Engineer: The target is a polymerase nucleotidyl transferase domain-containing protein from Cyanobacteriota, possibly just one domain of it: MEGSCPPTTSTVAAIRRRKRDQRIVLLRQQASALLMDHPNAHLWLFGSWARGDWDAFSDVDLLAIAPSRGEANRLAEAVLEAGMADDVLALSDQEWQERRTGDDPYWRAIGRDALRLSQP

The binder is a nanobody that starts as: QVQLVESGGGLVQAGGSLRLSCAASGRTFVLKAVGWFRQAQGKEREFVATINLRDGSTYYTNSVKGRFTISRDDATNTVYLQMNSLKPEDTAIYYCAAGYSSYFPYGISELDVNYWGQGTQVTVSS

Modelled complex:
Amino acid sequence: MEGSCPPTTSTVAAIRRRKRDQRIVLLRQQASALLMDHPNAHLWLFGSWARGDWDAFSDVDLLAIAPSRGEANRLAEAVLEAGMADDVLALSDQEWQERRTGDDPYWRAIGRDALRLSQP
Amino acid sequence: QVQLVESGGGLVQAGGSLRLSCAASGRTFVLKAVGWFRQAQGKEREFVATINLRDGSTYYTNSVKGRFTISRDDATNTVYLQMNSLKPEDTAIYYCAAGYSSYFPYGISELDVNYWGQGTQVTVSS
């Protein structure tokens, strides 16, 4: 008897995963270019694209993280000017760490789901 | 480089009304939400209201729901806070606040604010 579950690579789930992966590759390329001018700064994806429950109308939501709030703000403006994201949250490294480990359910969810776009 | 300038504060009797204005200038295309915070003497600054500049949706802290209305005029880059049925506990410095994100299910937190105005005093006498 030759029974097996169909592979997920040709299903709606597999197609959606491929589209998400392609989008993340593009975002990482854009992040690399932007971060050339922003030393010690980082970009993270959050929201539905990071979770995987996105649709065609979902916003691109980014976190702009840097050693100081001023540096994070400069990165966030650059992201918005480049049209890379629809919304940007700008935080210092310390603020990001405090939000991720605090007791606000909204920020704890973001901390769990966020996907780093910057690379070494 | 965005500047926010509030106006419309003043002294008013309890039960009265005031309208605050927040005029934005500079690189305003980066702004995705505008809102209001207030700080009463001796208290922490607290969220009052916000408007999403993309879709016009609004959110209010519970103590002002039904009495305050936030609105905008895109032609003049101005956001308004209409304050009706004012109470002495509404006495505070009111600050315009703006941010790069439009998604705040509980309003804008101070940590999400990218630009602040200088504040305008509202005093409600009994």
């Amino acid at each position: 008897m030759e029974g097996s579950c169909p592979p997920t690579t040709s299903t709606v789930a597999a197609i959606r995963r491929r589209k998400r992966d392609q989008r993340i590759v593009l975002l990482r390329q854009q992040a690399s270019a932007l971060l050339m001018d922003h030393p010690n700064a980082h970009l993270w994806l959050f929201g539905s694209w990071a979770r995987g429950d996105w649709d065609a109308f979902s916003d691109v939501d980014l976190l702009a993280i840097a050693p100081s709030r001023g540096e994070a703000n400069r990165l966030a403006e650059a992201v918005l000017e480049a049209g890379m994201a629809d919304d940007v949250l700008a935080l210092s490294d310390q603020e990001w760490q405090e939000r991720r480990t605090g007791d606000d359910p909204y920020w704890r969810a973001i901390g769990r789901d966020a996907l780093r776009l910057s690379q070494p | 480089q965005v500047q926010l300038v509030e106006s419309g504060g003043g002294l008013v009797q309890a039960g009265g009304s005031l309208r605050l204005s927040c005029a934005a200038s500079g690189r305003t295309f980066v702004l995705k939400a505008v809102g209001w915070f207030r700080q009463a003497q001796g208290k922490e600054r607290e969220f009052v209201a916000t408007i999403n500049l993309r879709d016009g949706s609004t959110y209010y802290t519970n103590s002002v729901k039904g009495r305050f209305t936030i609105s905008r005029d895109d032609a003049t880059n101005t956001v308004y806070l209409q304050m009706n049925s004012l109470k002495p506990e509404d006495t505070a410095i009111y600050y315009c606040a703006a941010g790069y994100s439009s998604y705040f299910p509980y309003g804008i937190s101070e940590l999400d604010v990218n630009y602040w105005g200088q504040g305008t005093q509202v005093t409600v006498s009994s």

Numbering is sequential along each chain, with no antibody scheme. How does the starting design sit?

Analyst: The prediction finds no reliable placement for it on the target. All structures here are computed, and every outcome comes from scoring those modelled interfaces rather than from measurement.

Engineer: What does Ser102Asp + Pro105Arg do in the binder's CDR3?

Analyst: Computed binding goes down. The mutations add opposite charges and remove a proline's backbone constraint, but neither design docks convincingly, so contacts offer no explanation.

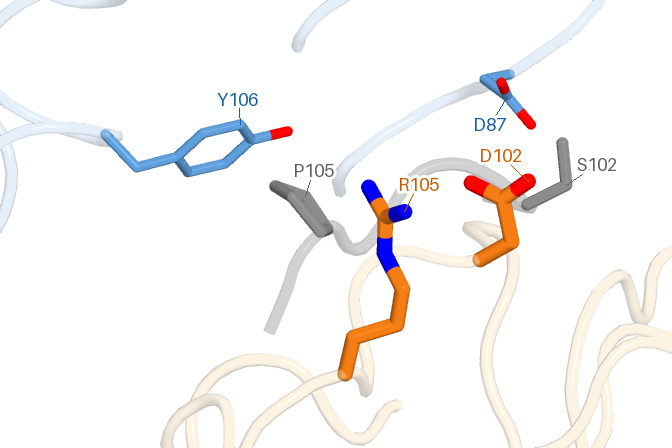
Ser102Asp + Pro105Arg near target Asp87 and Tyr106, with old side chains gray, new ones orange and target residues blue. Dashes in these pictures mark polar contacts in a single prediction; the description keeps to bonds found in a majority of the models.

Engineer: What about Val30Tyr + Arg54Lys + Tyr100Ile + Leu111Ile, spread over all three CDRs?

Analyst: The set is predicted to be neutral. The nanobody still has no settled position, so this says little about what those sites prefer. The starting design stays the current lead.

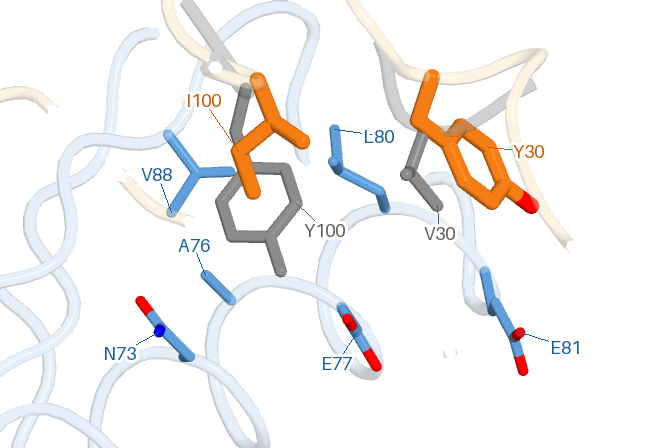
Tyr100Ile and Val30Tyr with target Asn73, Ala76, Glu77, Leu80, Glu81 and Val88.

Engineer: And Ser101Thr alone, in CDR3?

Analyst: Computed binding hardly moves. Threonine keeps the hydroxyl and adds a methyl, and the placement remains uncertain.

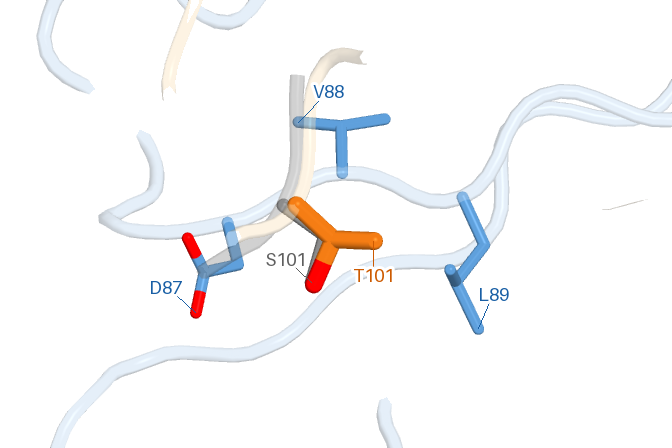
Ser101Thr with target Asp87, Val88 and Leu89.

Engineer: How does Phe29Ile + Arg54His fare?

Analyst: It is inferior by the score. CDR1 loses an aromatic ring and CDR2 a dependable positive charge, but without a trustworthy complex I can't blame either.

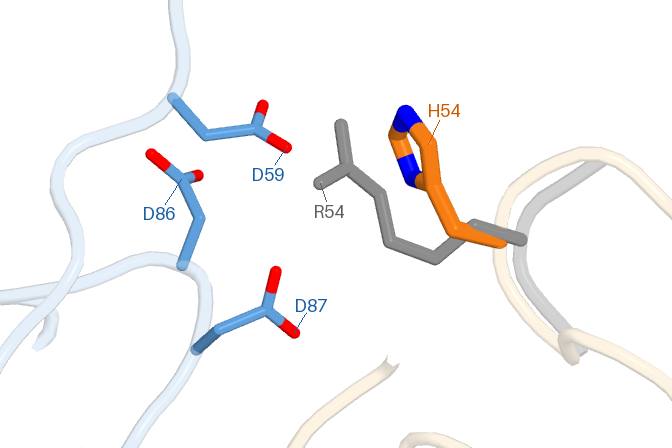
Arg54His with target Asp59, Asp86 and Asp87.

Engineer: What happens with Arg27Met + Phe104Val + Ser109Gly?

Analyst: It is predicted to be tolerated, with no real gain. Removing a CDR1 charge and shrinking two CDR3 side chains leaves the docking unresolved.

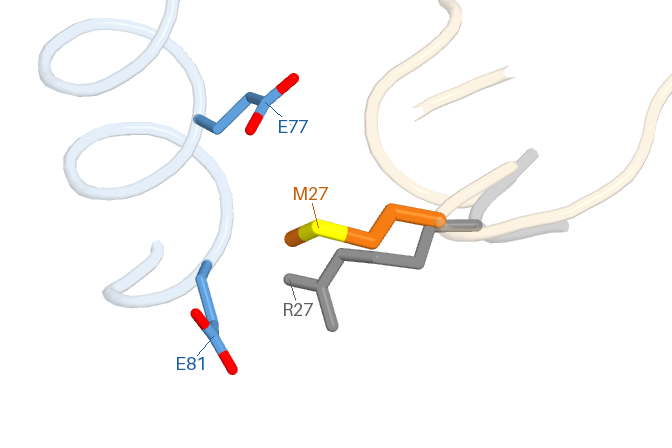
Arg27Met with target Glu77 and Glu81.

Engineer: And Phe29Leu + Ser101Asn + Ser102Arg?

Analyst: This mutant is predicted to be damaging. Larger polar residues replace both CDR3 serines while CDR1 loses a ring, but there is no dependable interface to show what matters.

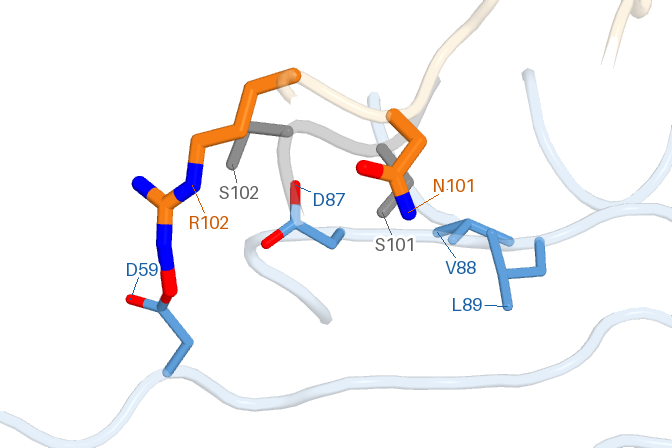
Ser102Arg and Ser101Asn with target Asp59, Asp87, Val88 and Leu89.

Engineer: What does Val30Met do in CDR1?

Analyst: It is about level by the score. A longer, more flexible hydrophobic side chain is not enough to settle the nanobody anywhere.

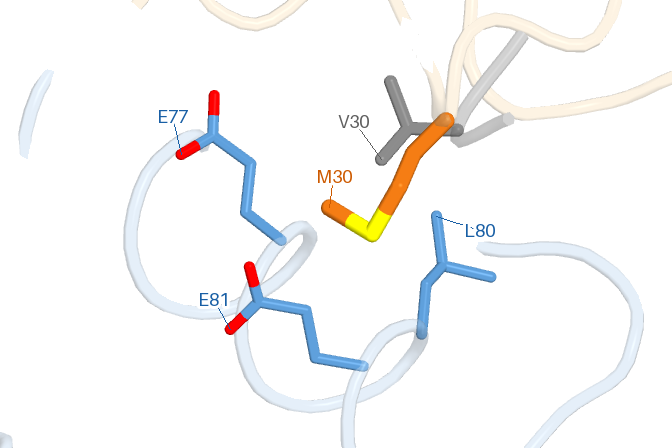
Val30Met with target Glu77, Leu80 and Glu81.

Engineer: How about Tyr100Asp + Ser102Asn + Tyr103Lys + Phe104Asp?

Analyst: Computed binding falls. CDR3 trades three aromatic rings for charges, plausibly losing surface it could bury, though no reliable complex supports that. The starting design is still the current lead.

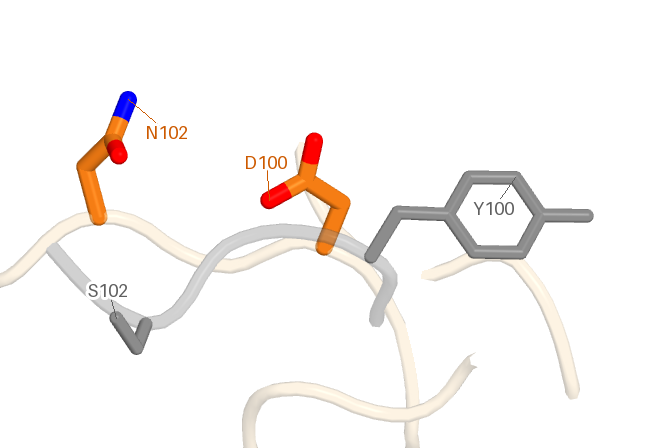
Tyr100Asp and Ser102Asn, with the old binder laid onto the new pose and no target residue close enough to draw.

Engineer: What comes of Gly107Arg + Leu111Ile, both in CDR3?

Analyst: Computed binding goes up, and this becomes the current lead. A well-defined complex now appears. Binder Arg107 forms a salt bridge with target Asp104 and rests against target Tyr106. Binder Ile111 lies against target Leu91, Glu95 and Arg99, while its backbone hydrogen-bonds to target Arg69.

The arginine is a tempting explanation, since glycine offers no charge and Leu111Ile appeared earlier in a neutral set. Neither mutation is seen alone, though, so the credit stays shared.

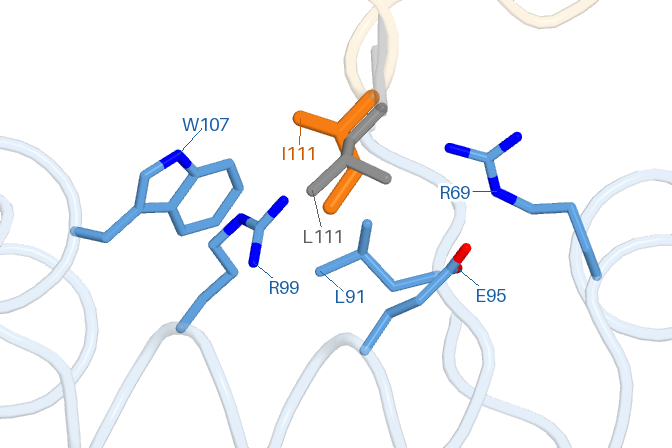
Leu111Ile with target Arg69, Leu91, Glu95, Arg99 and Trp107.

Engineer: On that background, what does Tyr100Val + Asp112Lys do?

Analyst: It is predicted to be severely damaging, and the defined placement is lost. In the current lead, Tyr100 lies along the target helix at Asn73, Ala76, Glu77 and Leu80, and also touches target Val88 and Ala90. It hydrogen-bonds to Glu77 and pairs backbone to backbone with Val88. Binder Asp112 only grazes target Leu89 and Trp107. Valine lacks tyrosine's reach and hydroxyl, making it my main suspect, but the charge reversal could contribute.

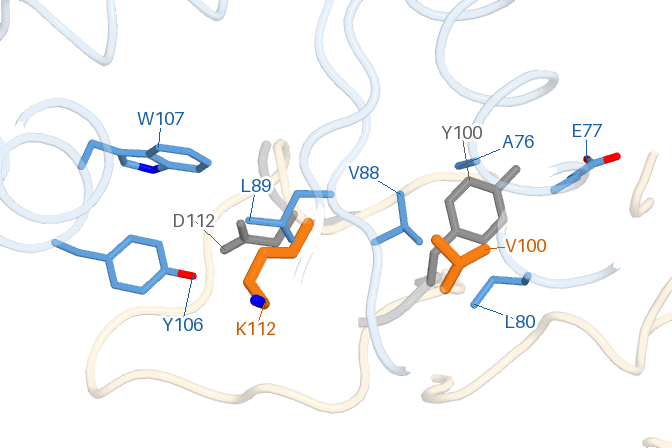
Tyr100Val + Asp112Lys with target Ala76, Glu77, Leu80, Val88, Leu89, Tyr106 and Trp107.

Engineer: And Arg54Phe by itself, in CDR2?

Analyst: Computed binding drops sharply. Binder Arg54 has a salt bridge to Asp59 in a target loop, which phenylalanine cannot make, and the mutant no longer docks reliably. A hydrophobic ring probably suits this acidic surface poorly.

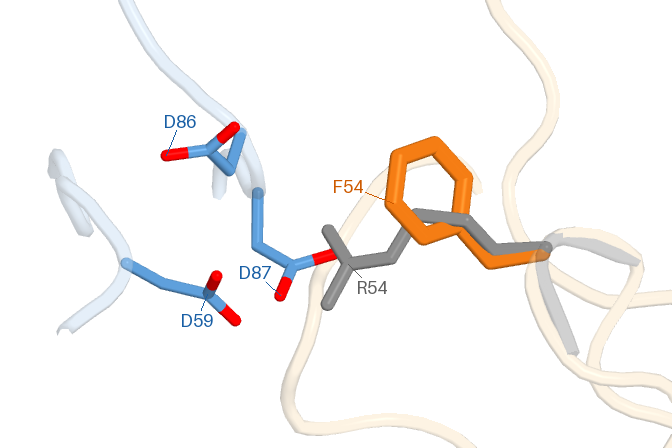
Arg54Phe, with the mutant laid onto the earlier design's pose beside target Asp59, Asp86 and Asp87.

Engineer: What about Val30Leu + Tyr103Arg + Tyr115Ile?

Analyst: That is superior by the score and takes over as the current lead. Binder Tyr103 touches target Phe46 and hydrogen-bonds to target Asp61. Arginine gives up Phe46 but forms a salt bridge with Asp61, a plausible gain in charge complementarity. In CDR1, Leu30 meets target Glu77 and Leu80 just as valine does. Binder Ile115 loses tyrosine's hydrogen bond to Glu77 and makes no lasting contact.

Elsewhere, binder Ser101 gains a hydrogen bond to target Asp87 and contact with target Leu89, while Tyr100 leaves target Asn73. The net gain need not mean that every mutation helps.

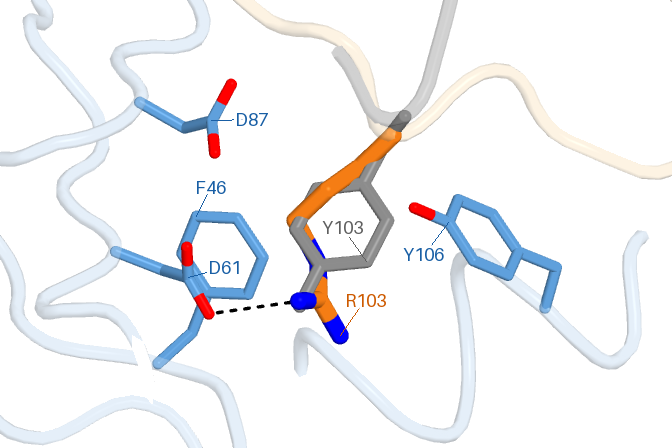
Tyr103Arg with target Phe46, Asp61, Asp87 and Tyr106.

Engineer: How does Tyr100Glu + Ser101Tyr + Val113Ile + Asn114Gly fare?

Analyst: It is far inferior by the score, with no convincing placement. All four CDR3 positions touch the target in the current lead. Glutamate would put a negative charge beside target Glu77, and a bulky Tyr101 might crowd target Asp87 and Leu89. Gly114 has no side chain to hydrogen-bond with target Asn73. Val113 binds target Arg69 through its backbone, which isoleucine could in principle preserve. These effects can't be separated.

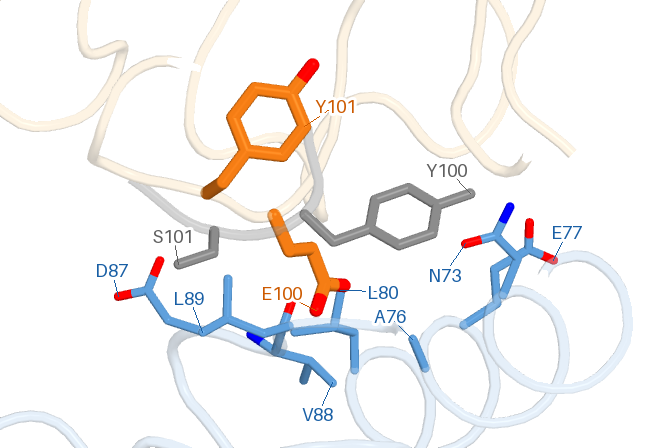
Tyr100Glu and Ser101Tyr, with the mutant laid onto the earlier design's pose beside target Asn73, Ala76, Glu77, Leu80, Asp87, Val88 and Leu89.

Engineer: What does Asp112Ser do alone?

Analyst: It is predicted to be advantageous, so it joins the current lead. The aspartate only brushes target Trp107, and serine has no persistent contact, so local contacts don't explain the gain. Binder Arg103 does add a salt bridge to target Asp59. Perhaps removing a negative charge helps CDR3 settle against an acidic target.

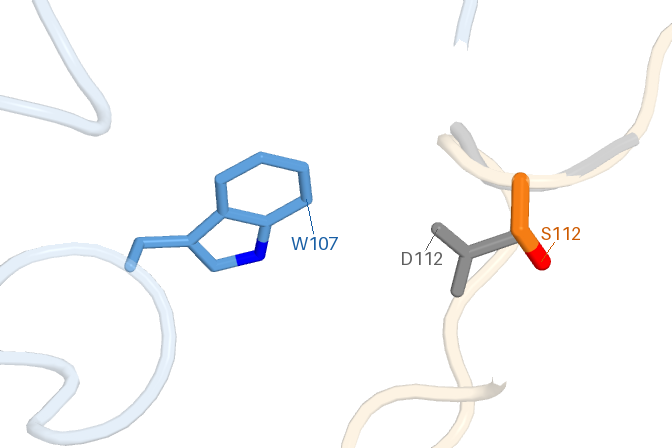
Asp112Ser with target Trp107.

Engineer: And Ser57Ile + Gly99Met + Ser102Ala + Ile115Tyr?

Analyst: Computed binding rises, and all four carry forward. Restoring binder Tyr115 brings back its hydrogen bond to target Glu77. Binder Ala102 loses serine's side-chain hydrogen bond to target Asp87 but keeps the backbone one. Binder positions 57 and 99 make no stable target contact before or after, so any effect is probably indirect.

Other contacts shift. Binder Leu30 reaches target Glu81 as Phe29 leaves it, Lys32 hydrogen-bonds to the backbone of target Asp86, and Arg103 settles against Asp87. Binder Arg54 loses its salt bridge to Asp59, so that bridge is dispensable here, and its loss may not be the whole explanation for Arg54Phe.

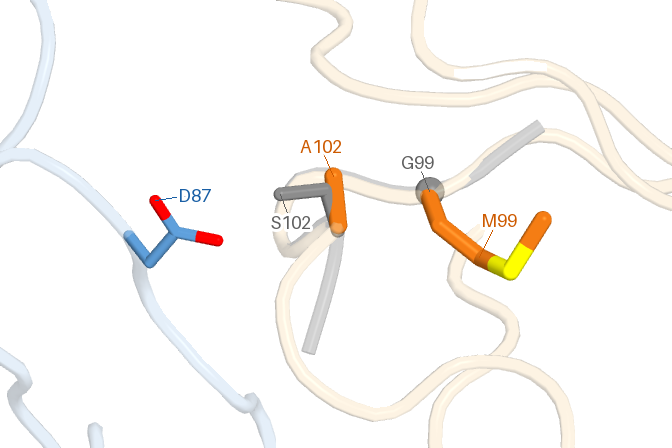
Ser102Ala and Gly99Met with target Asp87.

Engineer: What happens with Arg27Lys + Leu30Ile + Lys32Tyr + Arg103Asn?

Analyst: The prediction is heavily damaging, and the docking becomes unreliable. Asparagine is too short and lacks the charge to replace binder Arg103's salt bridges to target Asp59 and Asp61. The CDR1 mutations also alter Arg27's bridge to target Glu81, Leu30's fit against the target helix, and Lys32's bond to the Asp86 backbone. Losing positive charge at 32 and 103 is a likely cause, though nothing isolates it.

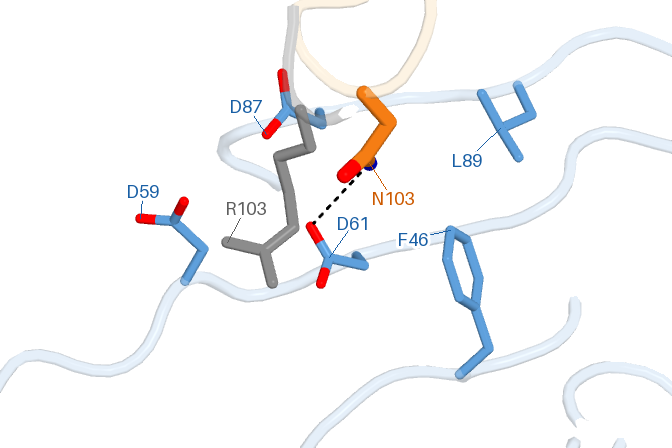
Arg103Asn with target Phe46, Asp59, Asp61, Asp87 and Leu89.

Engineer: How about Ser112Tyr alone?

Analyst: It comes out superior by the score and becomes the current lead. Serine at this stage only skims target Arg69 and Leu89, whereas tyrosine sits against Leu89 on a target strand. The ring probably buries hydrophobic surface without restoring the original negative charge. Binder Pro105 also gains contact with target Tyr106, and Asn114 with target Asn73. Meanwhile binder Ser101 leaves Leu89, and Arg103 fits less closely against Asp61 but keeps the salt bridge.

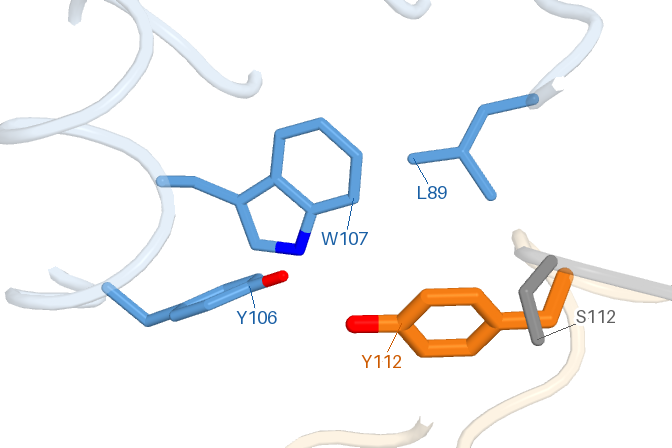
Ser112Tyr with target Leu89, Tyr106 and Trp107.

Engineer: And Tyr100Phe + Pro105Arg + Ile111Glu?

Analyst: Computed binding goes down steeply, although the nanobody stays docked. Phe100 keeps the helix contacts and the backbone pairing with target Val88 but loses the hydrogen bond to Glu77. Binder Arg105 gives up proline's contact with target Tyr106. Binder Glu111 gains a salt bridge to target Arg99 but loses target Leu91, Trp107 and the backbone bond to Arg69. That bridge, with Arg103 closing back on Asp61, apparently cannot offset the combined losses.

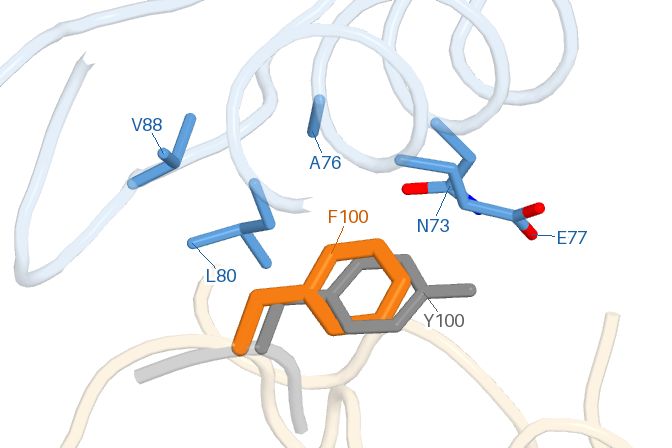
Tyr100Phe with target Asn73, Ala76, Glu77, Leu80 and Val88.

Engineer: Which design is best overall?

Analyst: The one that adds Ser112Tyr. It has a confidently predicted interface and far better computed binding than the start. In total it carries Val30Leu + Ser57Ile + Gly99Met + Ser102Ala + Tyr103Arg + Gly107Arg + Leu111Ile + Asp112Tyr, giving: QVQLVESGGGLVQAGGSLRLSCAASGRTFLLKAVGWFRQAQGKEREFVATINLRDGITYYTNSVKGRFTISRDDATNTVYLQMNSLKPEDTAIYYCAAMYSARFPYRISEIYVNYWGQGTQVTVSS

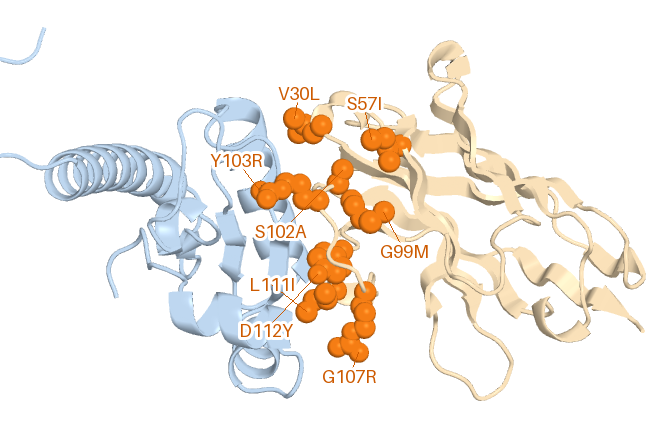
The final complex, with the target pale blue, the binder pale orange and side chains that differ from the start as orange spheres.

Engineer: So what does this target want from a binder?

Analyst: The predictions favor an interface carried mainly by CDR3 and supported by CDR1. Positive side chains suit the acidic sites: binder Arg103 at target Asp59 and Asp61, Arg107 at Asp104, Arg27 at Glu81, and Lys32 near the Asp86 backbone.

The target helix around Glu77 and Leu80 favors binder Leu30 for packing, Tyr100 and Tyr115 for hydroxyls that reach Glu77, and Asn114 for bonding to Asn73. Nonpolar surface suits binder Ile111 against target Leu91 and Trp107, Tyr112 against Leu89, and Pro105 against Tyr106. Small residues fit binder positions 101 and 102 beside target Asp87. CDR3 should also keep its backbone hydrogen bonds to target Arg69, Asn73, Asp87 and Val88.

The predictions argue against phenylalanine at binder position 54 and aspartate at 112. Less certainly, because those mutations come in groups, they discourage replacing Tyr100, stripping positive charge from 32 and 103, or trading the hydrophobic contacts at 111 for a salt bridge.